A single tyrosine is the only aromatic residue in the site examined here, on a Myb/SANT-like domain-containing protein from Rosoideae. It sits on a strand, and the rest of the site includes a helical face, an acidic loop and a largely hydrophobic loop. The binder is a 121-residue nanobody. All structures and effects described are computed predictions, plausible but not verified by measurement.

Target sequence: MLLSLTFSLFVLVIMEARKRIDKKQKGLTQGDDGGKYLQWNLEMDRSLADILRSEIKSGRKSDGGWKTTAFTSAALKMSAKYNIIVLKDNVKNHLKGWKKTYTAVADI

Starting nanobody: QVQLQESGGGLVQPGGSLRLSCAASGRISSDGNDSWFRQAPGKEREFVATASRSEPLAFYADSVQGRFTVSRDNAKNTVYLQMNSLKPEDTAVYYCAILQAGRRGRNKQYWGQGTQVTVSS

Structure prediction before any mutation:
């Protein structure tokens, strides 16, 4: 319960910051190995947050961090919801970006 | 490089069963997903099922939950889709897809050419 509330507050900060970034629009570049980056938008961010909140309720996050199974579960659910293929590392790396954004906002 | 070949499709009556196979050639990372999609005539491709390659976790579209099962045989480098209690609305071309990490956070995805499943009286 407390972990879920703390995560919800963290998500609120992230969603507000994401709205500002989306308004500024940024160019993206193709990678050098021919692969493609998974593009995240605000709607996908909201869905991932809801899924991760459910993973907290299922006991897949503690004060020590997320269990790897939480990232796998979220990746599978995102794949189903958006008709795309999402890997656990896509989720893990996106959360690292959220944490970086949160830290940058906190420094203001 | 990975190449995928689906097999096991065919014509089956409603209520019947089929098992699709997806044989992979080439090296497959232990860190990724084995997925199935389908496309019916005149419709967009839709998600069917996905399973983690590294953990015993899978997820299914609502329309197939409880009827379809994904499994893999690592020794044969092959993914399976067991389809039970088939319905006419399951008629589609079924595609196997393998997603794994590329360099620097990029994804590499590999698709088979598809196998036709037709459920009709």

Numbering is sequential along each chain rather than following an antibody scheme. Each trial makes changes to the nanobody and is compared with the parent, the best design so far.

Taken alone, the D31S+S52T variant is predicted to bind less tightly than the parent. In CDR1, D31 forms a salt bridge with target K88, though it also lies near the like charge of target D89. Serine keeps no stable contact there, and threonine at CDR2 position 52 only grazes target T72. Binder S54 also loses its hydrogen bond to K88, so the cost may come from leaving that lysine unengaged.

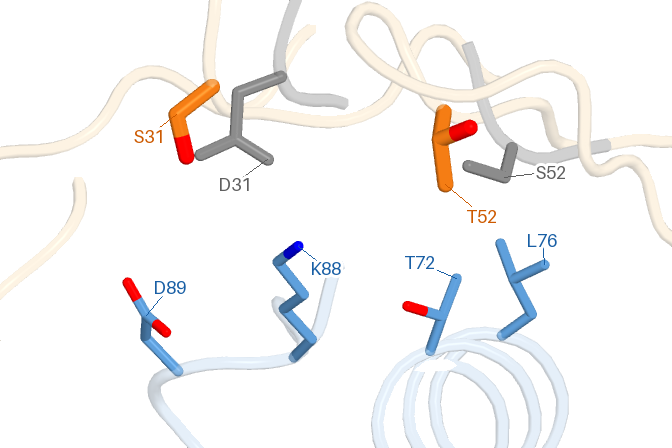
D31S+S52T near target T72, L76, K88 and D89, with old side chains in gray, new ones in orange and target residues in blue. The close-ups each come from a single predicted structure, whose polar contacts are dashed; some don't hold up in repeat predictions, and the text doesn't count them.

Should the binder carry D31Y+R104Y, its predicted affinity holds steady. Tyrosine 31 replaces the salt bridge with packing against target K88, which may compensate. CDR3 position 104 gives up only a glancing contact with target Y37. The binder's S54 hydrogen bond disappears again, so it seems dispensable.

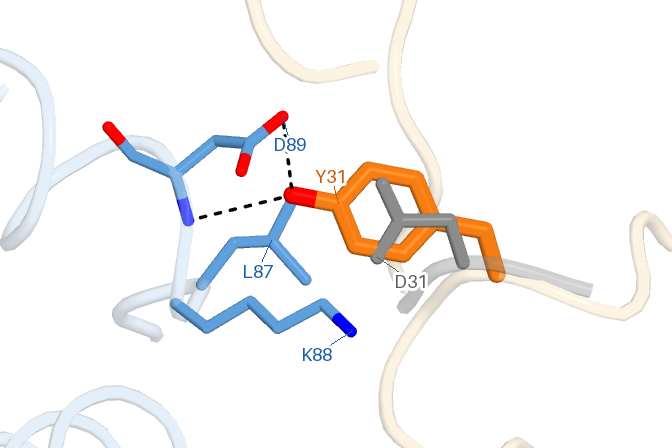
D31Y beside target L87, K88 and D89.

The predicted effect of D31G+F59N is unfavorable. Glycine loses the salt bridge and merely brushes target L87. In CDR2, F59 lies across target L76, K77 and A80, whereas the smaller, polar asparagine reaches only L76, packing against it and hydrogen bonding to its backbone. Either loss could be responsible.

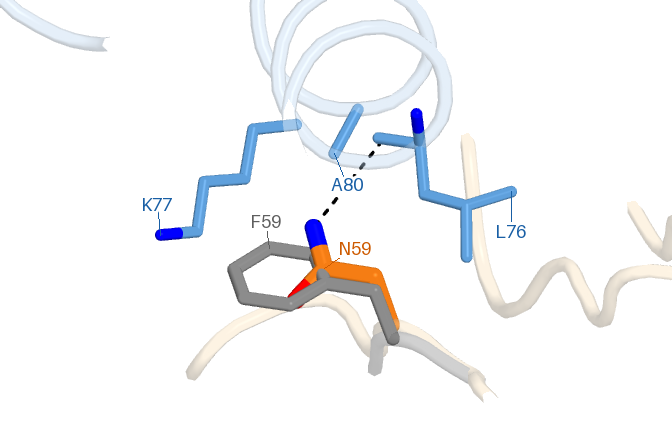
F59N with target L76, K77 and A80.

In the presence of E55N+L99Y, modelled binding appears diminished. In the parent, E55 of CDR2 rests on target T69 and T72 and hydrogen bonds to T72, while L99 of CDR3 lies against target I85, V86 and L87. Asparagine may be too short or tyrosine too bulky, but the variant has no reliable placement from which to judge.

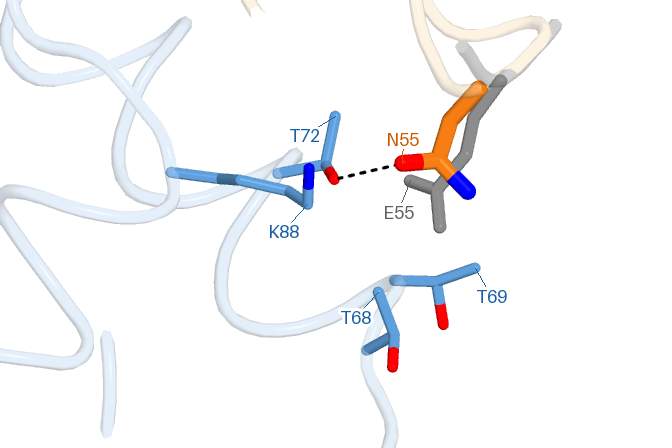
E55N with target T68, T69, T72 and K88.

Binding under R104Y+R106K is predicted to be preserved. In CDR3, R106 packs along target G31, G35, K36 and Y37, forms a salt bridge with D33, and hydrogen bonds to Y37 and the G35 backbone. Lysine retains only the packing, which suggests that the polar contacts add little overall. Position 104 stays marginal.

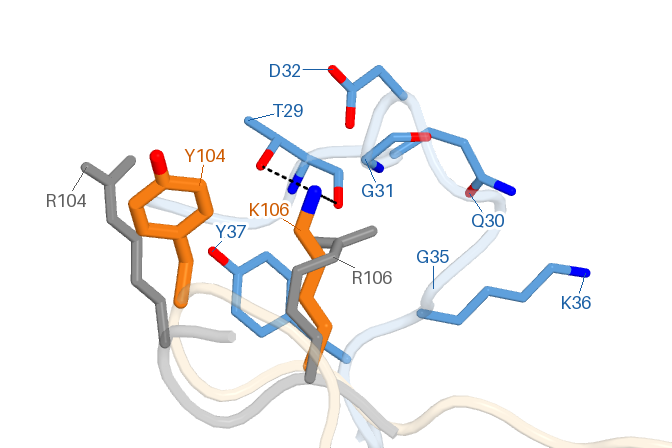
R106K+R104Y near target G31, D32, G35, K36 and Y37.

The S52E+N107L variant is expected to bind far less tightly than the parent. Binder N107, in CDR3, pairs backbone to backbone with target K36 and hydrogen bonds to N90. Leucine has no polar group to offer N90, and glutamate adds a charge near target T72 and L76. Both are possible causes, but the model cannot place this variant reliably.

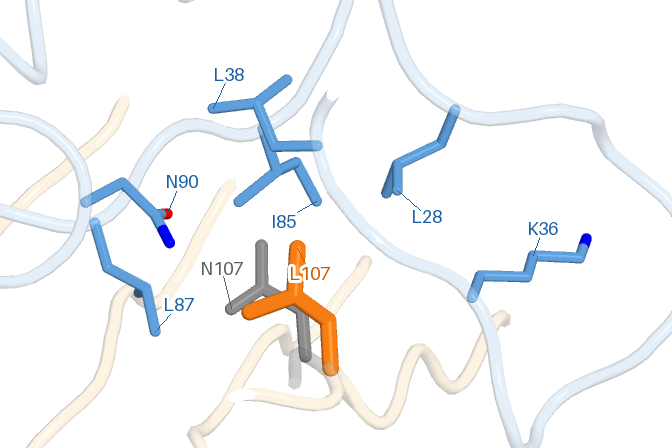
N107L among target L28, K36, I85, L87 and N90.

With N33W+N107Y, affinity is expected to fall sharply, and the binding mode is again uncertain. Binder N33, in CDR1, hydrogen bonds to the backbone of target V86. Both changes replace a compact amide with a large ring, which may crowd these close polar contacts.

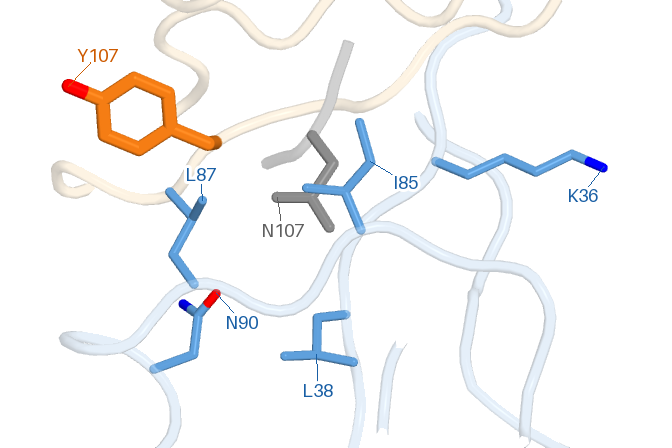
N107Y among target K36, I85, L87 and N90.

For R103H+K108S, the computed effect on binding is neutral. In CDR3, R103 makes a backbone hydrogen bond with target D33, which K108 only skims. Neither replacement holds a stable contact, and binder N107 loses its backbone pairing with target K36. These contacts appear expendable in this parent.

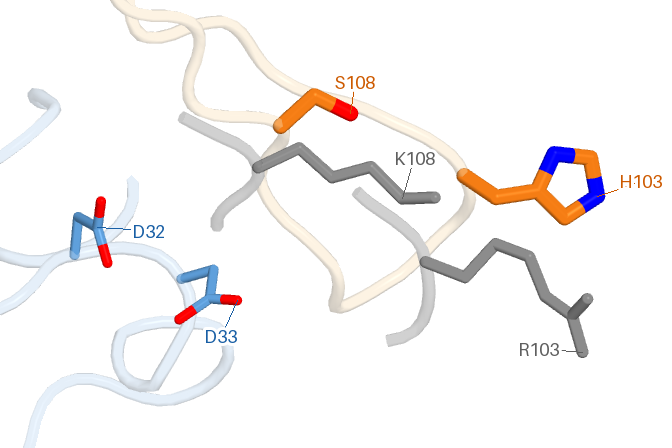
R103H+K108S beside target D32 and D33.

In the presence of T50P+E55Q, predicted binding is greatly diminished. Binder T50, in CDR2, packs against target L76, and proline could distort the backbone there. Glutamine keeps the length of E55 but removes its charge beside target T69 and T72. With no dependable model of the complex, the two effects cannot be separated.

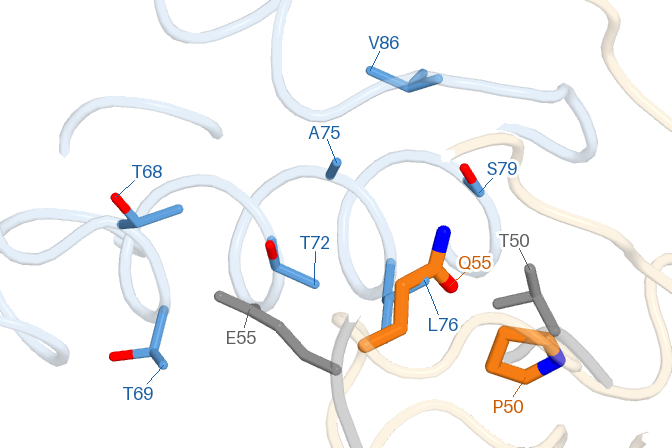
E55Q+T50P, laid onto the earlier design's pose, near target T69, T72 and L76.

Binding under D31P+F59G is predicted to be impaired. Proline removes the charge that pairs with target K88, and glycine removes the ring that covers target L76, K77 and A80. The variant's placement is unresolved. Both replacements of F59 accompany a decline, although each comes with a change at position 31.

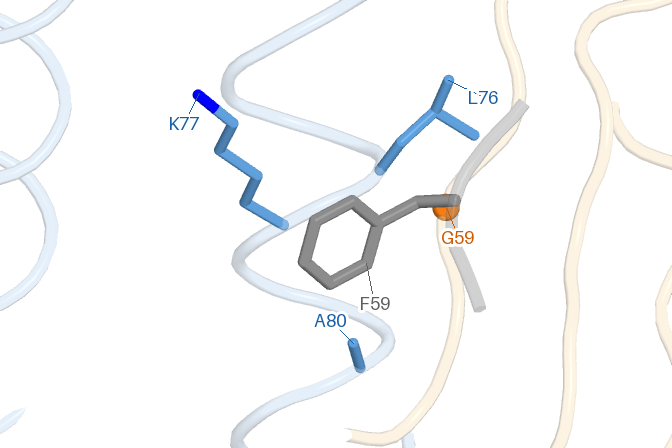
F59G with target L76, K77 and A80.

The E55R+R106L variant is predicted to bind much less tightly than the parent, and it finds no convincing position on the target. Arginine reverses the charge beside target T69 and T72, while leucine cannot make the polar contacts of R106. Lysine at 106 loses those contacts without penalty, and every E55 replacement accompanies a decline, so suspicion falls more on E55R.

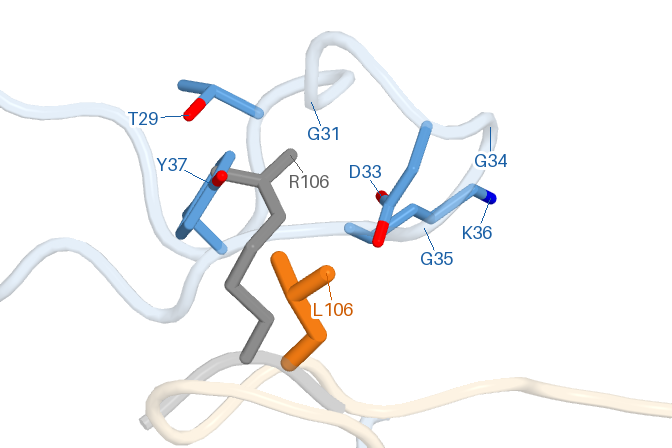
R106L near target G31, D33, G35, K36 and Y37.

Should the binder carry G105Q+R106T, its predicted affinity rises. Threonine gives up the salt bridge but still packs on target G35, K36 and Y37. Glutamine, like the glycine it replaces, lightly touches target Y37 and N90, and it also reaches N93. Elsewhere, binder N107 gains a hydrogen bond to the target I85 backbone, and binder R103 and N33 gain packing on target D33 and L76, respectively, while binder F37, F47 and F59 lose some contacts. The benefit may come from CDR3 settling differently around the shorter side chain. Both changes are carried forward into a new parent.

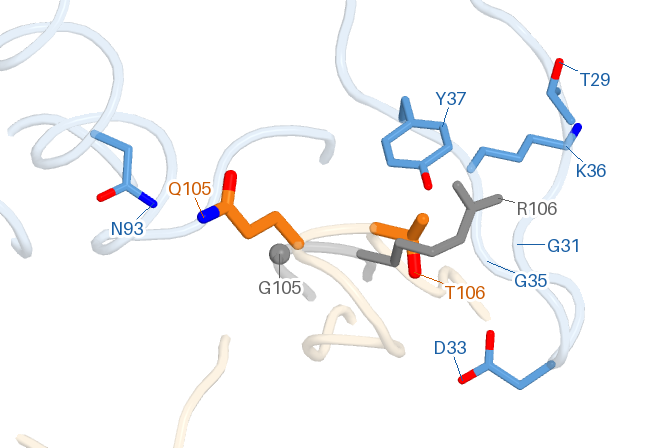
R106T+G105Q near target D33, G35, K36, Y37 and N93.

The modelled effect of Q100E+Q109V is unfavorable. In CDR3, Q109 packs on target I84 and hydrogen bonds to the backbone of N83 and I84. Valine cannot form those bonds and packs on I85 instead, and binder K108 loses its hold on target D33. Position 100 only brushes target L87 in either form, so the lost bonds are a plausible cause, though the added negative charge may also count.

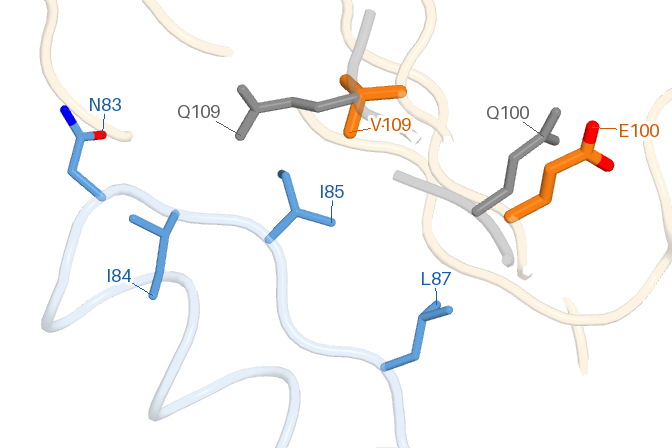
Q109V+Q100E with target N83, I84, I85 and L87.

In the presence of L99S+A101Q, computed binding appears enhanced. L99 covers target I84 through L87, whereas serine touches only I85. Glutamine at CDR3 position 101 packs against target D89, where alanine merely grazes L87. In the framework, binder F37 regains target I85, and F47 packs on target N83 and recovers its backbone hydrogen bond there. The new D89 contact and the reseated framework may together outweigh the lost leucine packing. This variant becomes the parent.

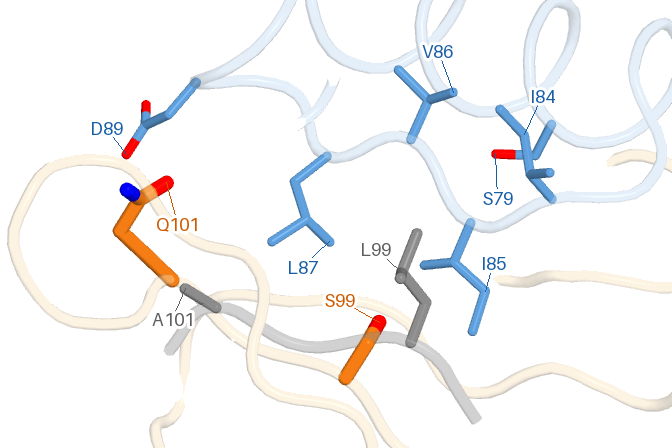
L99S+A101Q with target I84, I85, V86, L87 and D89.

Binding under S99K+Q105G is expected to be preserved. Lysine packs on target I85 and L87 and hydrogen bonds to the I85 backbone, while binder N107 loses its own bond to that backbone and its packing on L87. Glycine gives up the packing of Q105 on target N93. Gains and losses may cancel, and the parent is retained.

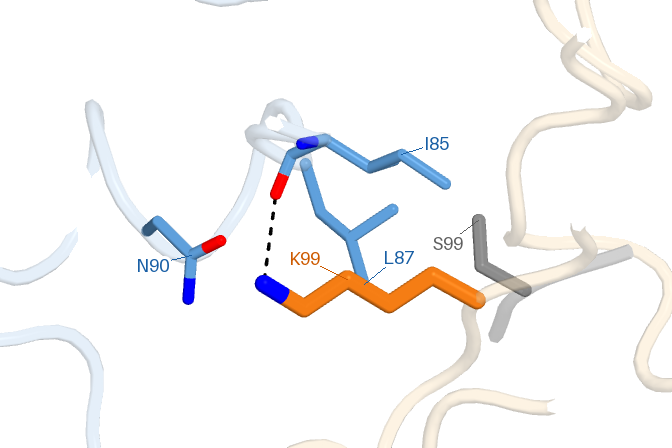
S99K with target I85, L87 and N90.

The G102H+N107Q variant is predicted to bind about as tightly as the parent. Glutamine keeps the hydrogen bonds of N107 to target K36, I85 and N90, still packs on L87 and adds L28. Beside the leucine and tyrosine results, this suggests that position 107 suits an amide. Histidine at CDR3 position 102 packs on target D33 and bonds to its backbone, but binder R103 loses its bond to D33 and R104 its salt bridge with target D32. The parent stays.

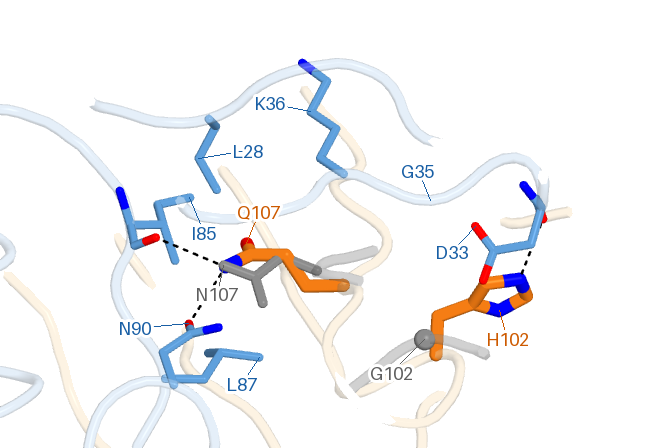
N107Q+G102H near target L28, D33, K36, I85, L87 and N90.

With T50Y+Q101N, predicted affinity falls steeply. Tyrosine packs on target S79 and A80 instead of L76, and the shorter asparagine contacts target L87 instead of D89. The salt bridge from binder D31 to target K88 breaks, and binder F37 leaves target N83 and I84. The large ring may push the binder out of position, although the loss of the D89 contact could contribute.

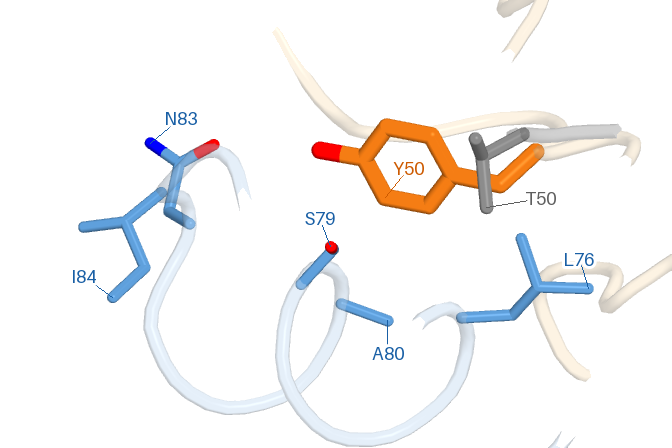
T50Y with target L76, S79, A80, N83 and I84.

The best design overall carries L99S+A101Q+G105Q+R106T, all in CDR3. It is predicted to bind far better than the starting nanobody, with moderate confidence in the modelled interface.

Final nanobody: QVQLQESGGGLVQPGGSLRLSCAASGRISSDGNDSWFRQAPGKEREFVATASRSEPLAFYADSVQGRFTVSRDNAKNTVYLQMNSLKPEDTAVYYCAISQQGRRQTNKQYWGQGTQVTVSS

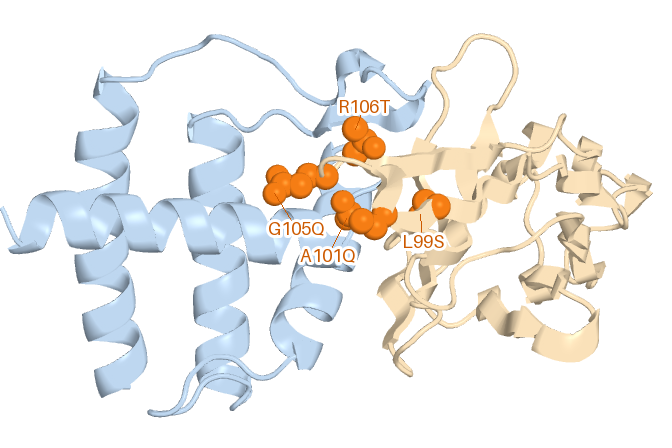
The final complex, with the target in pale blue, the binder in pale orange and the side chains that differ from the start as orange spheres.

Because every trial combines changes, the preferences at single positions are inferences. On the target's helical face, the predictions favor glutamate at binder position 55 against T69 and T72, leucine at 57 beside it, a small threonine at 50 against L76, and phenylalanine at 59 across L76, K77 and A80. The target loop from N83 to L87 takes the binder's framework phenylalanines 37 and 47, and its backbone offers hydrogen bonds to the amides at binder 33 and 107. Target K88 pairs with aspartate at 31, though tyrosine is tolerated.

In CDR3, the predictions favor asparagine or glutamine at 107 toward target N90, threonine at 106 along the Y37 strand, and glutamine at 101 against D89 together with serine at 99. Glutamine at 109 is best kept, while positions 102 to 105 and 108 appear more permissive. The models disfavor replacing E55, shrinking F59, proline or tyrosine at 50, leucine or aromatic rings in place of the amides at 33 and 107, and serine, glycine or proline at 31.